Interviewer: The site is mostly beta strand, with oily, polar and charged groups side by side. How does a binder cover such a surface without stranding polar groups away from water? The target is the THD domain of pig tumor necrosis factor ligand superfamily member 6, or Fas ligand.

Its sequence is: KVAHLTGKPNSRSIPLEWEDTYGIALVSGVKYMKGSLVINDTGLYFVYSKVYFRGQYCNNQPLSHKVYTRNSRYPQDLVLMEGKMMNYCTTGQMWARSSYLGAVFNLTSADHLYVNVSELSLVNFEESKTFFGLYKL

The starting nanobody is: EVQLVESGGGLVQAGGSLRLSCAASGFTSIPILTGWYRQAPGKQRVVVASILLSGTIHYPDSVKGRFTISRDNAKNTVYLQMNSLKPEDTAVYYCAKLVMEPDDIGFHWGQGTQVTVSS

Predicted structure:
């Protein structure tokens, strides 16, 4: 059970959509469905995501990066991991910041896992810089 | 200084075999995934074999049954045995490791080795 999804240029939706077949992307033993990885085998998973943010102009707004799960047994999404950073920078300068999340979770069959970010337009979707993956232990 | 060095590429006739090696040095963390990737001229780099920390192995259908990934942890080396080679297997082959560091996660790539399969 493994997935490594990579950034998808021109992604226009929240939660983020991913490339699941082209390039270095790999999906085996789990399913990818329109932004989500769908668990079909209950157990322990290492879940990870990296998002590379960058911009041409600093406006000091906070950046957030979340991995969350959704299932039909509960009405509310559950945030598994969250990173939040203040984008501290000098006015008028180009900037870049990376957010990395990774941990082990007990996941249940039919869980959907997603990634959300505070500002989609600031994400660099290059496959080496922005990705979302998991593997079963 | 992490380093991955591929070797074993070359020119081979269709139907032939090659064995690629990837020697790793300087890694302090255990890789999540180690793999072989290839890039044909004008094409995007794609996976041809991967091995997880657990030992689970994956091959895409295009090479399944012809390519075998293996590792020798004592030599810190990963191999790709390529059999029944076809002209469409012509590409630069790279090894890579996806490594989790305390404050980052990312791929480390080798420089690549050329494989050319002639008809």
């Amino acid at each position: 059970k493994v997935a490594h999804l990579t950034g998808k240029p021109n992604s226009r939706s929240i939660p983020l959509e991913w490339e699941d077949t082209y390039g270095i992307a790999l999906v085996s033993g789990v399913k990818y469905m329109k932004g989500s990885l769908v668990i079909n085998d209950t157990g322990l998973y290492f879940v990870y995501s990296k998002v590379y943010f960058r911009g041409q102009y600093c406006n000091n707004q906070p950046l957030s990066h979340k991995v969350y799960t959704r299932n039909s047994r509960y009405p509310q999404d559950l945030v598994l991991m969250e990173g939040k950073m203040m984008n501290y920078c000098t006015t008028g300068q180009m900037w870049a910041r990376s957010s990395y999340l990774g941990a082990v979770f007990n996941l249940t069959s039919a869980d959907h896992l997603y990634v959300n970010v505070s500002e989609l337009s600031l994400v660099n979707f290059e496959e080496s810089k922005t990705f979302f993956g998991l593997y079963k232990l | 200084e992490v380093q991955l060095v591929e070797s074993g590429g070359g020119l081979v006739q269709a139907g032939g075999s090659l064995r690629l090696s990837c020697a790793a040095s300087g890694f302090t963390s255990i890789p999540i995934l180690t793999g072989w990737y290839r890039q044909a001229p004008g094409k995007q780099r794609v996976v041809v074999a991967s091995i997880l920390l657990s030992g689970t192995i994956h091959y895409p259908d295009s090479v399944k049954g012809r390519f075998t990934i293996s590792r020798d942890n004592a030599k810190n080396t990963v191999y790709l045995q390529m059999n029944s080679l076809k002209p469409e297997d012509t590409a630069v082959y790279y090894c890579a490791k996806l490594v989790m560091e305390p404050d980052d996660i990312g791929f480390h790539w080798g420089q690549g080795t050329q494989v050319t399969v002639s008809s």

Designer: It needs a match in both shape and chemistry. All structures and outcomes here are computed rather than measured, reflecting how a structure prediction model judges the interface. Substitutions are always in the binder, and each candidate is compared with the parent sequence, the best design so far. Numbering is sequential along each chain and follows no antibody scheme.

Interviewer: What happens with leucine in place of Gly106 and threonine in place of Phe107, in the CDR3 loop?

Designer: That candidate ranks lower. The model cannot place either it or the starting nanobody reliably, so contacts offer no explanation.

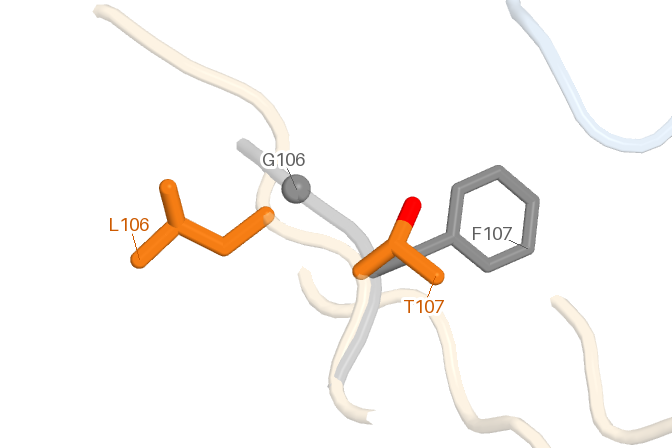
Leucine in place of Gly106 and threonine in place of Phe107, overlaid with old side chains gray and new ones orange; target residues, blue elsewhere, are too distant to draw. Only one of the repeated predictions is pictured each time, with dashes for its possible hydrogen bonds; a bond that most other predictions lack is treated as absent in the text.

Interviewer: And phenylalanine in place of Met100 with alanine in place of Ile105, also in CDR3?

Designer: It scores below the parent sequence. One side chain gains a ring and the other shrinks, but the binding geometry remains uncertain.

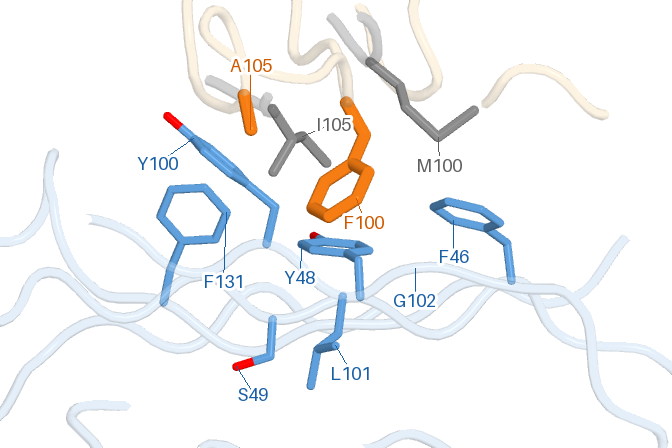
Phenylalanine in place of Met100 and alanine in place of Ile105, with target residues including Phe46, Tyr48 and Tyr100.

Interviewer: What about phenylalanine in place of Leu53, in CDR2, with histidine in place of Phe107?

Designer: By the model, it is less likely to bind. Again there is no dependable structure to interpret.

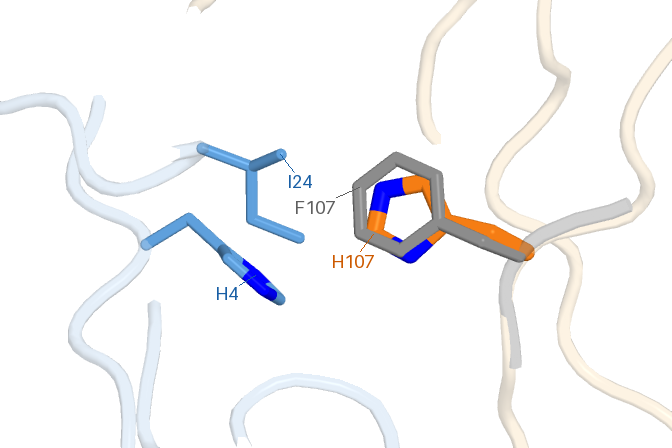
Histidine in place of Phe107, with target His4 and Ile24.

Interviewer: Suppose CDR2 takes isoleucine in place of Ser50 and histidine in place of Leu52.

Designer: This ranks lower too, with its placement unresolved. The starting nanobody remains the parent sequence.

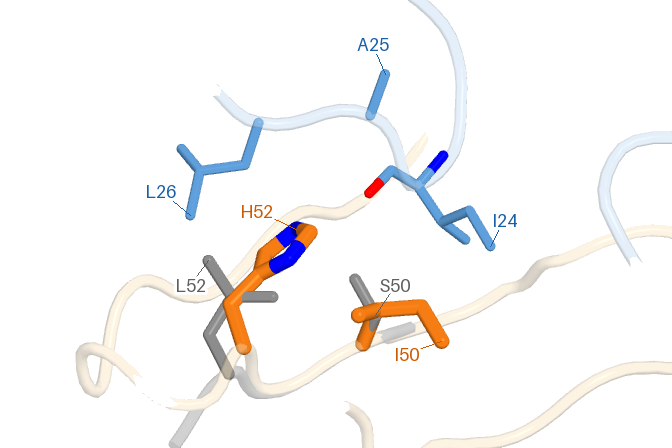
Isoleucine in place of Ser50 and histidine in place of Leu52, overlaid near target Ile24, Ala25 and Leu26.

Interviewer: How about tyrosine in place of Leu52 and leucine in place of Ile105?

Designer: That ranks far higher, and both substitutions carry forward. The model now settles on a complex. Binder Tyr52 rests against target Val2 and Tyr135. Binder Leu105 meets target Tyr48, Tyr100 and Phe131, and makes a backbone hydrogen bond to target Lys50. The new ring may supply a broader packing surface, while leucine, branching farther from the backbone than isoleucine, may fit more easily among the aromatics. Neither can take the credit alone.

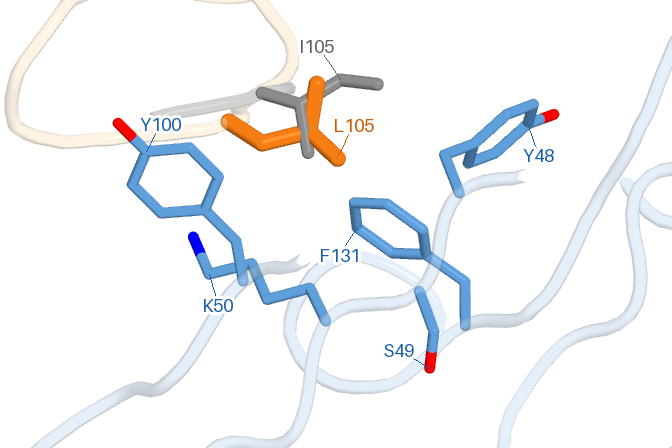
Leucine in place of Ile105, with target Tyr48, Ser49, Lys50, Tyr100 and Phe131.

Interviewer: What follows from tyrosine in place of Leu33, in CDR1, and glutamate in place of Tyr52?

Designer: The candidate scores far below the new parent sequence and has no reliable placement. Binder Leu33 only grazes target His4 and Tyr48 in the parent, whereas binder Tyr52 covers target Val2 and Tyr135. Putting a charge on that largely nonpolar patch may be costly, though extra bulk at 33 could also matter.

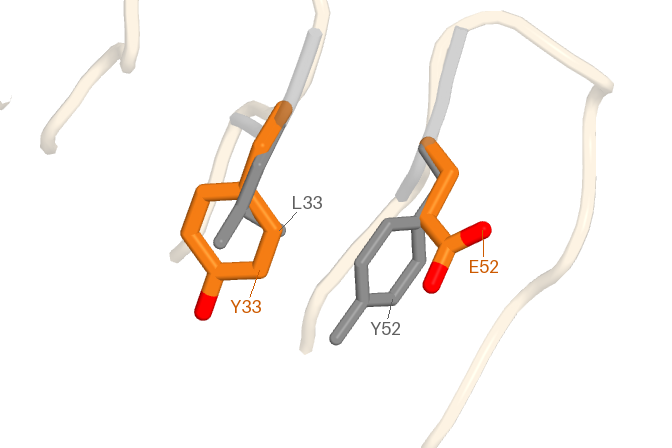
Tyrosine in place of Leu33 and glutamate in place of Tyr52, overlaid with no target residue near enough to draw.

Interviewer: And phenylalanine in place of Tyr52, with aspartate in place of Glu101 in CDR3?

Designer: It ranks higher and becomes the parent sequence. Binder Phe52 keeps target Val2 and Tyr135 and adds target Leu26, suggesting that a ring without a hydroxyl suits these oily neighbours. Binder Asp101 has no persistent contact, giving up Glu101's backbone hydrogen bond to target Tyr100. Elsewhere, binder Val47 shifts from target Leu26 to Ile24, and binder Leu33 and Phe107 settle against target His4 and Ser128, respectively. Either substitution could drive the gain.

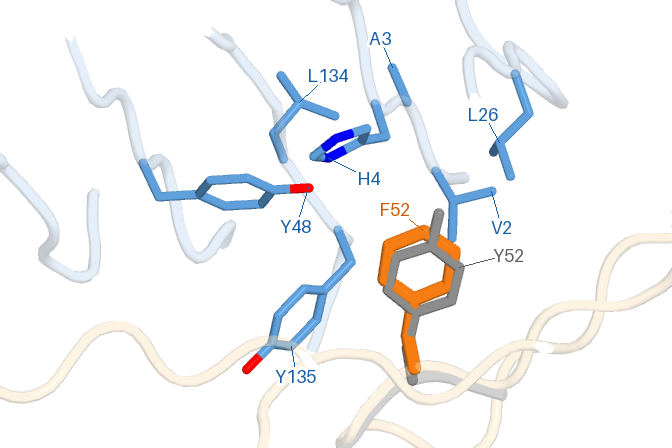
Phenylalanine in place of Tyr52, with target residues including Val2, Leu26 and Tyr135.

Interviewer: What of methionine in place of Leu33 and, in CDR2, isoleucine in place of Thr56?

Designer: The model makes binding less likely. The two positions keep their respective partners, target His4 and Val2. However, binder His58 loses target Leu26, binder Phe107 loses target Ser128, and binder Val47 returns from target Ile24 to Leu26. The cost may therefore be indirect.

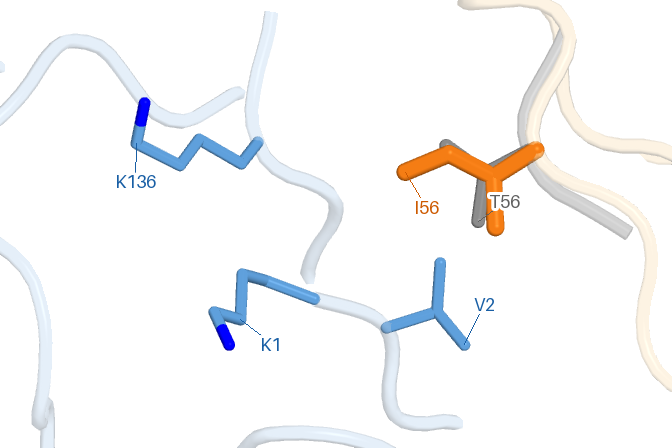
Isoleucine in place of Thr56, with target Lys1, Val2 and Lys136.

Interviewer: Take aspartate in place of Thr56 and methionine in place of Pro102, in CDR3.

Designer: They rank about level with the parent sequence, which stays. Binder Asp56 retains target Val2 and hydrogen-bonds to the backbone of target Lys1. Proline's packing on target Tyr100 gives way to backbone hydrogen bonds from binder Met102, Asp103 and Asp104. Binder Leu33 and Phe107 each lose a contact, perhaps offsetting those additions.

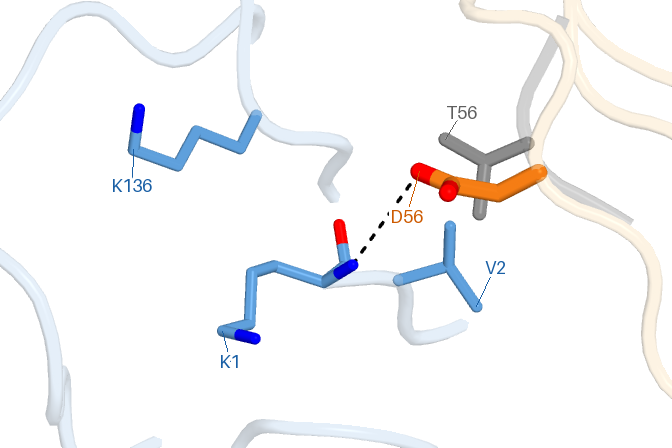
Aspartate in place of Thr56, with target Lys1, Val2 and Lys136.

Interviewer: And lysine in place of Thr56 with isoleucine in place of Leu105?

Designer: That ranks far lower. Binder Lys56 still touches target Val2, and binder Ile105 keeps target Tyr100 while adding packing and a backbone hydrogen bond to target Lys50. Yet binder Ile32 loses target Phe46, and binder Phe107 loses target Phe131. Isoleucine's branching may shift the loop, or the added positive charge may be unwelcome near target lysines.

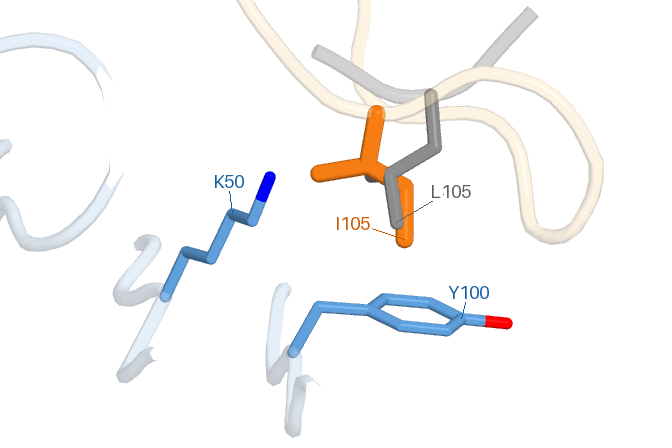
Isoleucine in place of Leu105, with target Lys50 and Tyr100.

Interviewer: How does alanine in place of Leu105 fare with tyrosine in place of Phe107?

Designer: It scores about the same, so neither is kept. Binder Ala105 still touches target Tyr100 and adds a backbone hydrogen bond to it. Binder Tyr107 preserves the ring's contacts with target His4, Ile24, Ser128 and Phe131, and hydrogen-bonds to that histidine. A gain and a loss may cancel, or both substitutions may be neutral.

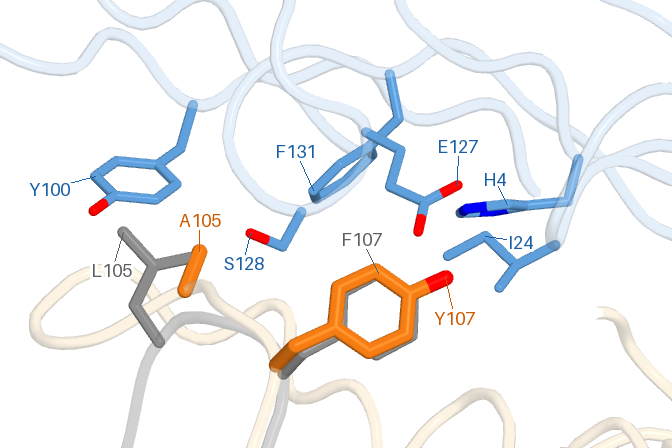
Alanine in place of Leu105 and tyrosine in place of Phe107, with target residues including His4, Tyr100 and Phe131.

Interviewer: What about valine in place of Ile32, in CDR1, with isoleucine in place of Thr56?

Designer: By the model, this is far less likely to bind, and its position becomes uncertain. In the parent sequence, binder Ile32 spans target Phe46, Tyr48 and Tyr135. Because the earlier candidate with Ile56 keeps a defined complex, I suspect valine is too short, though the pairing cannot prove it.

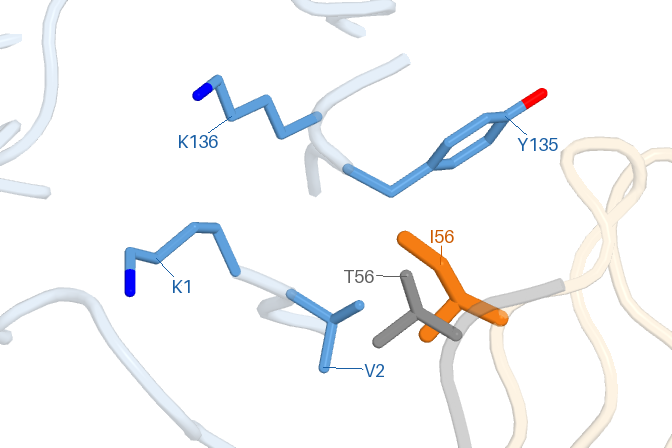
Isoleucine in place of Thr56, with target Lys1, Val2, Tyr135 and Lys136.

Interviewer: Consider tryptophan in place of Thr56 and alanine in place of Phe107.

Designer: The pair scores far below the parent sequence, with no trustworthy complex. Alanine removes the ring that lies against target His4, Ile24, Ser128 and Phe131, while tryptophan may crowd the spot where threonine meets target Val2. Either could explain the drop.

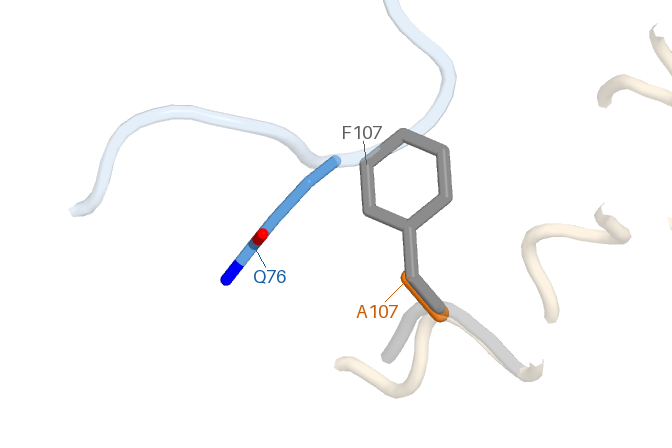
Alanine in place of Phe107, overlaid near target Gln76.

Interviewer: And tyrosine in place of both Leu105 and Phe107?

Designer: That ranks lower. Binder Tyr105 reaches beyond target Tyr100 to Lys50 and Ser98, and binder Tyr107 again adds its hydrogen bond to target His4. Since Tyr107 with Ala105 holds level, a large ring at 105 seems a poorer fit despite its wider contacts.

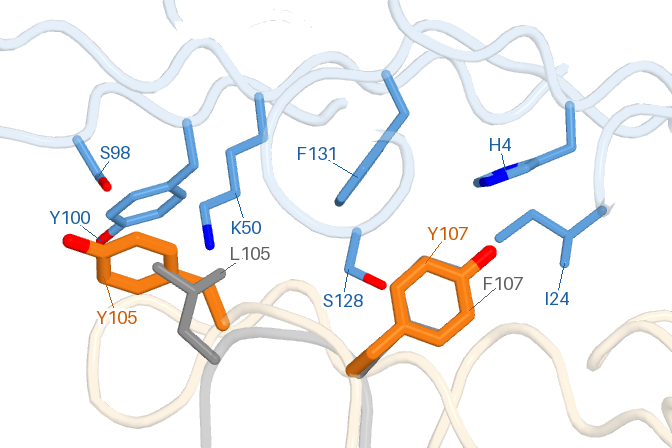
Tyrosine in place of Leu105 and Phe107, with target residues including His4, Lys50, Ser98 and Tyr100.

Interviewer: What comes of phenylalanine in place of Ile32 and asparagine in place of Leu105?

Designer: The candidate ranks far lower, and the model cannot settle its orientation. Phenylalanine may be too bulky for isoleucine's space among target Phe46, Tyr48 and Tyr135. Asparagine puts a polar amide where leucine lies against target Tyr100, which could also hurt.

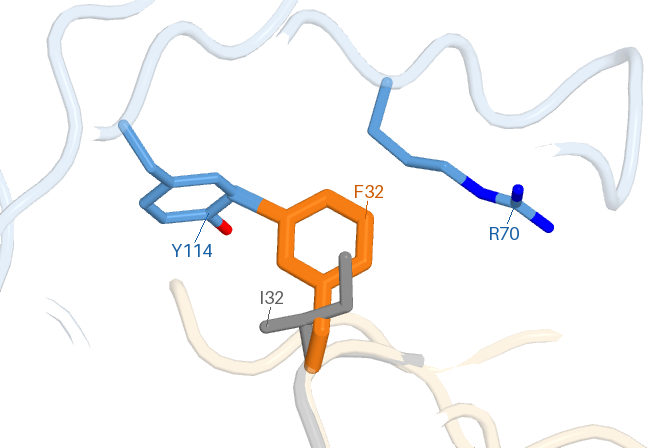
Phenylalanine in place of Ile32, overlaid near target Arg70 and Tyr114.

Interviewer: How about alanine in place of Leu53 with tyrosine in place of Phe107?

Designer: This scores above the parent sequence, and both carry forward. Binder Ala53 maintains leucine's contact with target Tyr135 using only a methyl group. Binder Tyr107 retains the ring's packing and adds the hydrogen bond to target His4. Less bulk and a polar partner for histidine plausibly both help, but Tyr107 brings no net gain in its other pairings.

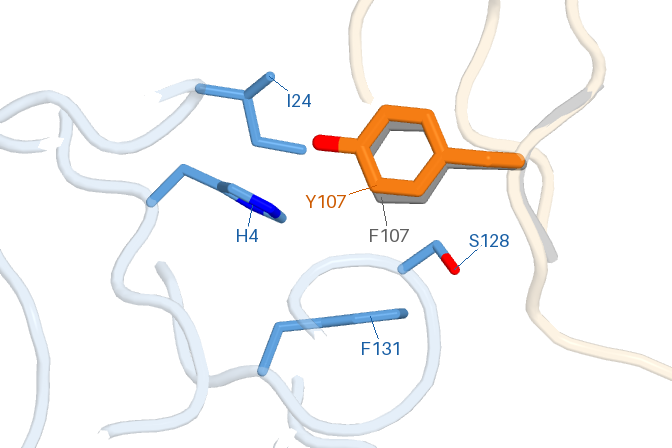
Tyrosine in place of Phe107, with target His4, Ile24, Ser128 and Phe131.

Interviewer: And isoleucine in place of Ala53, with methionine in place of Asp103 in CDR3?

Designer: Binding is less likely, by the model. Binder Ile53 still meets target Tyr135, but binder Met103 only brushes target Tyr100, where aspartate makes a backbone hydrogen bond. Despite new contacts elsewhere, binder Ile32 loses target Phe46 and Tyr135, and binder Gln44 loses its hydrogen bond to target Tyr22. The larger side chains may displace their neighbours.

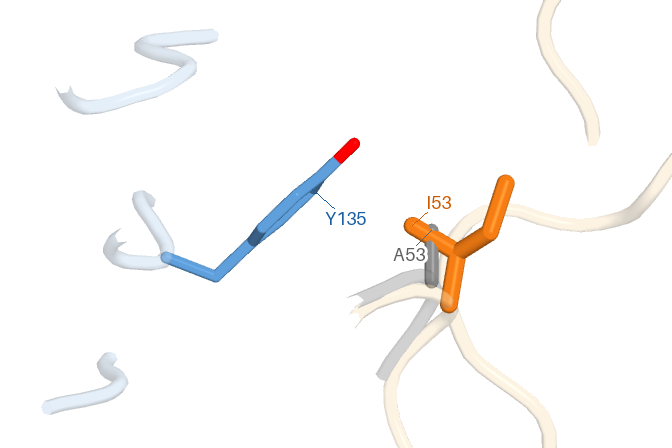
Isoleucine in place of Ala53, with target Tyr135.

Interviewer: What about asparagine in place of Leu33 and isoleucine in place of Ser54, in CDR2?

Designer: It ranks far lower. Binder Ile54 keeps target Tyr135 and adds target Leu137, but binder Asn33 gives up leucine's contact with target His4. Binder Val47, Phe52 and Ala53 also lose packing. A new salt bridge from binder Arg45 to target Glu127 apparently cannot compensate.

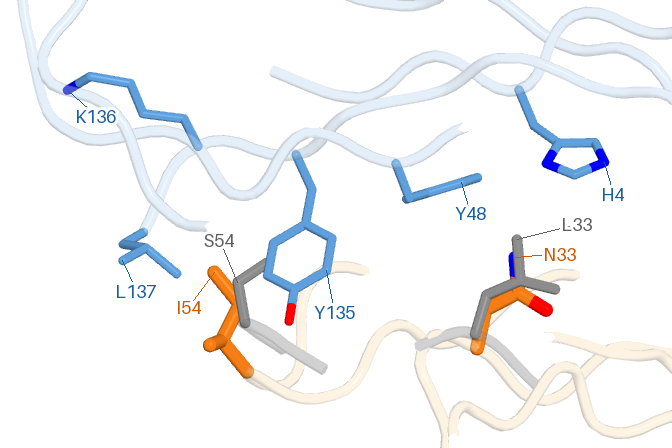
Asparagine in place of Leu33 and isoleucine in place of Ser54, with target residues including His4, Tyr135 and Leu137.

Interviewer: Suppose CDR2 has tyrosine in place of both Ser54 and His58.

Designer: The ranking is essentially unchanged, and the parent sequence stays. Binder Tyr54 extends from target Tyr135 to Leu137, while binder Tyr58 covers target Leu26 and Ser28 as histidine does. Binder Met100 gains target Phe46, and binder Leu33 loses target His4. Both rings seem tolerated without net benefit.

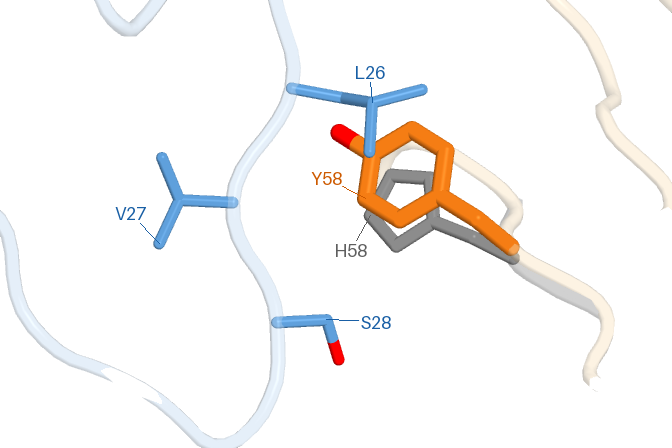
Tyrosine in place of His58, with target Leu26, Val27 and Ser28.

Interviewer: Which candidate ranks highest overall?

Designer: The one carrying Phe52, Ala53, Asp101, Leu105 and Tyr107. It scores far above the start and has a confidently predicted interface.

Its sequence is: EVQLVESGGGLVQAGGSLRLSCAASGFTSIPILTGWYRQAPGKQRVVVASIFASGTIHYPDSVKGRFTISRDNAKNTVYLQMNSLKPEDTAVYYCAKLVMDPDDLGYHWGQGTQVTVSS

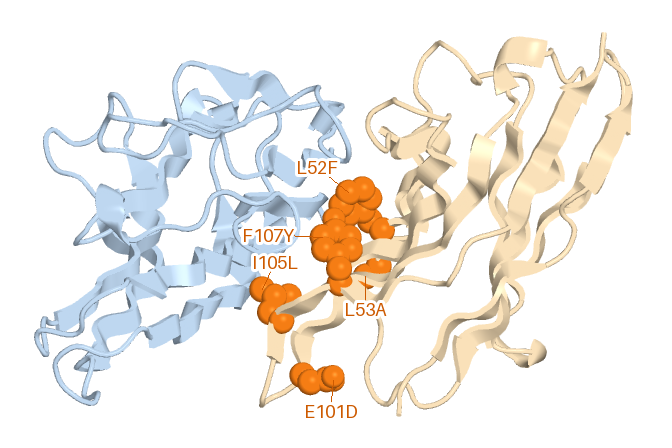
The whole final complex, with the target pale blue, the binder pale orange and side chains that differ from the start as orange spheres.

Interviewer: So what does this target want from a binder?

Designer: The predictions favor closely fitted hydrophobic side chains. Binder Ile32 and Leu98 cover the target's aromatic patch around Tyr48, binder Phe52 bridges target Val2, Leu26 and Tyr135, and binder Leu105 meets target Tyr100 and Phe131. They also favor a small residue at binder position 53 together with tyrosine at 107, which both packs and hydrogen-bonds to target His4.

Polar contacts complete the modelled interface. The CDR3 backbone bonds to target Tyr100 and Lys50, binder Asp104 forms a salt bridge with that lysine, and the binder's framework Gln44 bonds to target Tyr22 and Glu127.

Because substitutions come in pairs, the cautions are inferences. In the binder, the predictions argue against resizing Ile32, replacing Leu33, putting a charge at 52, using isoleucine, asparagine or tyrosine at 105, or removing the ring at 107. They favor preserving the fit across the whole face over adding contacts at any one position.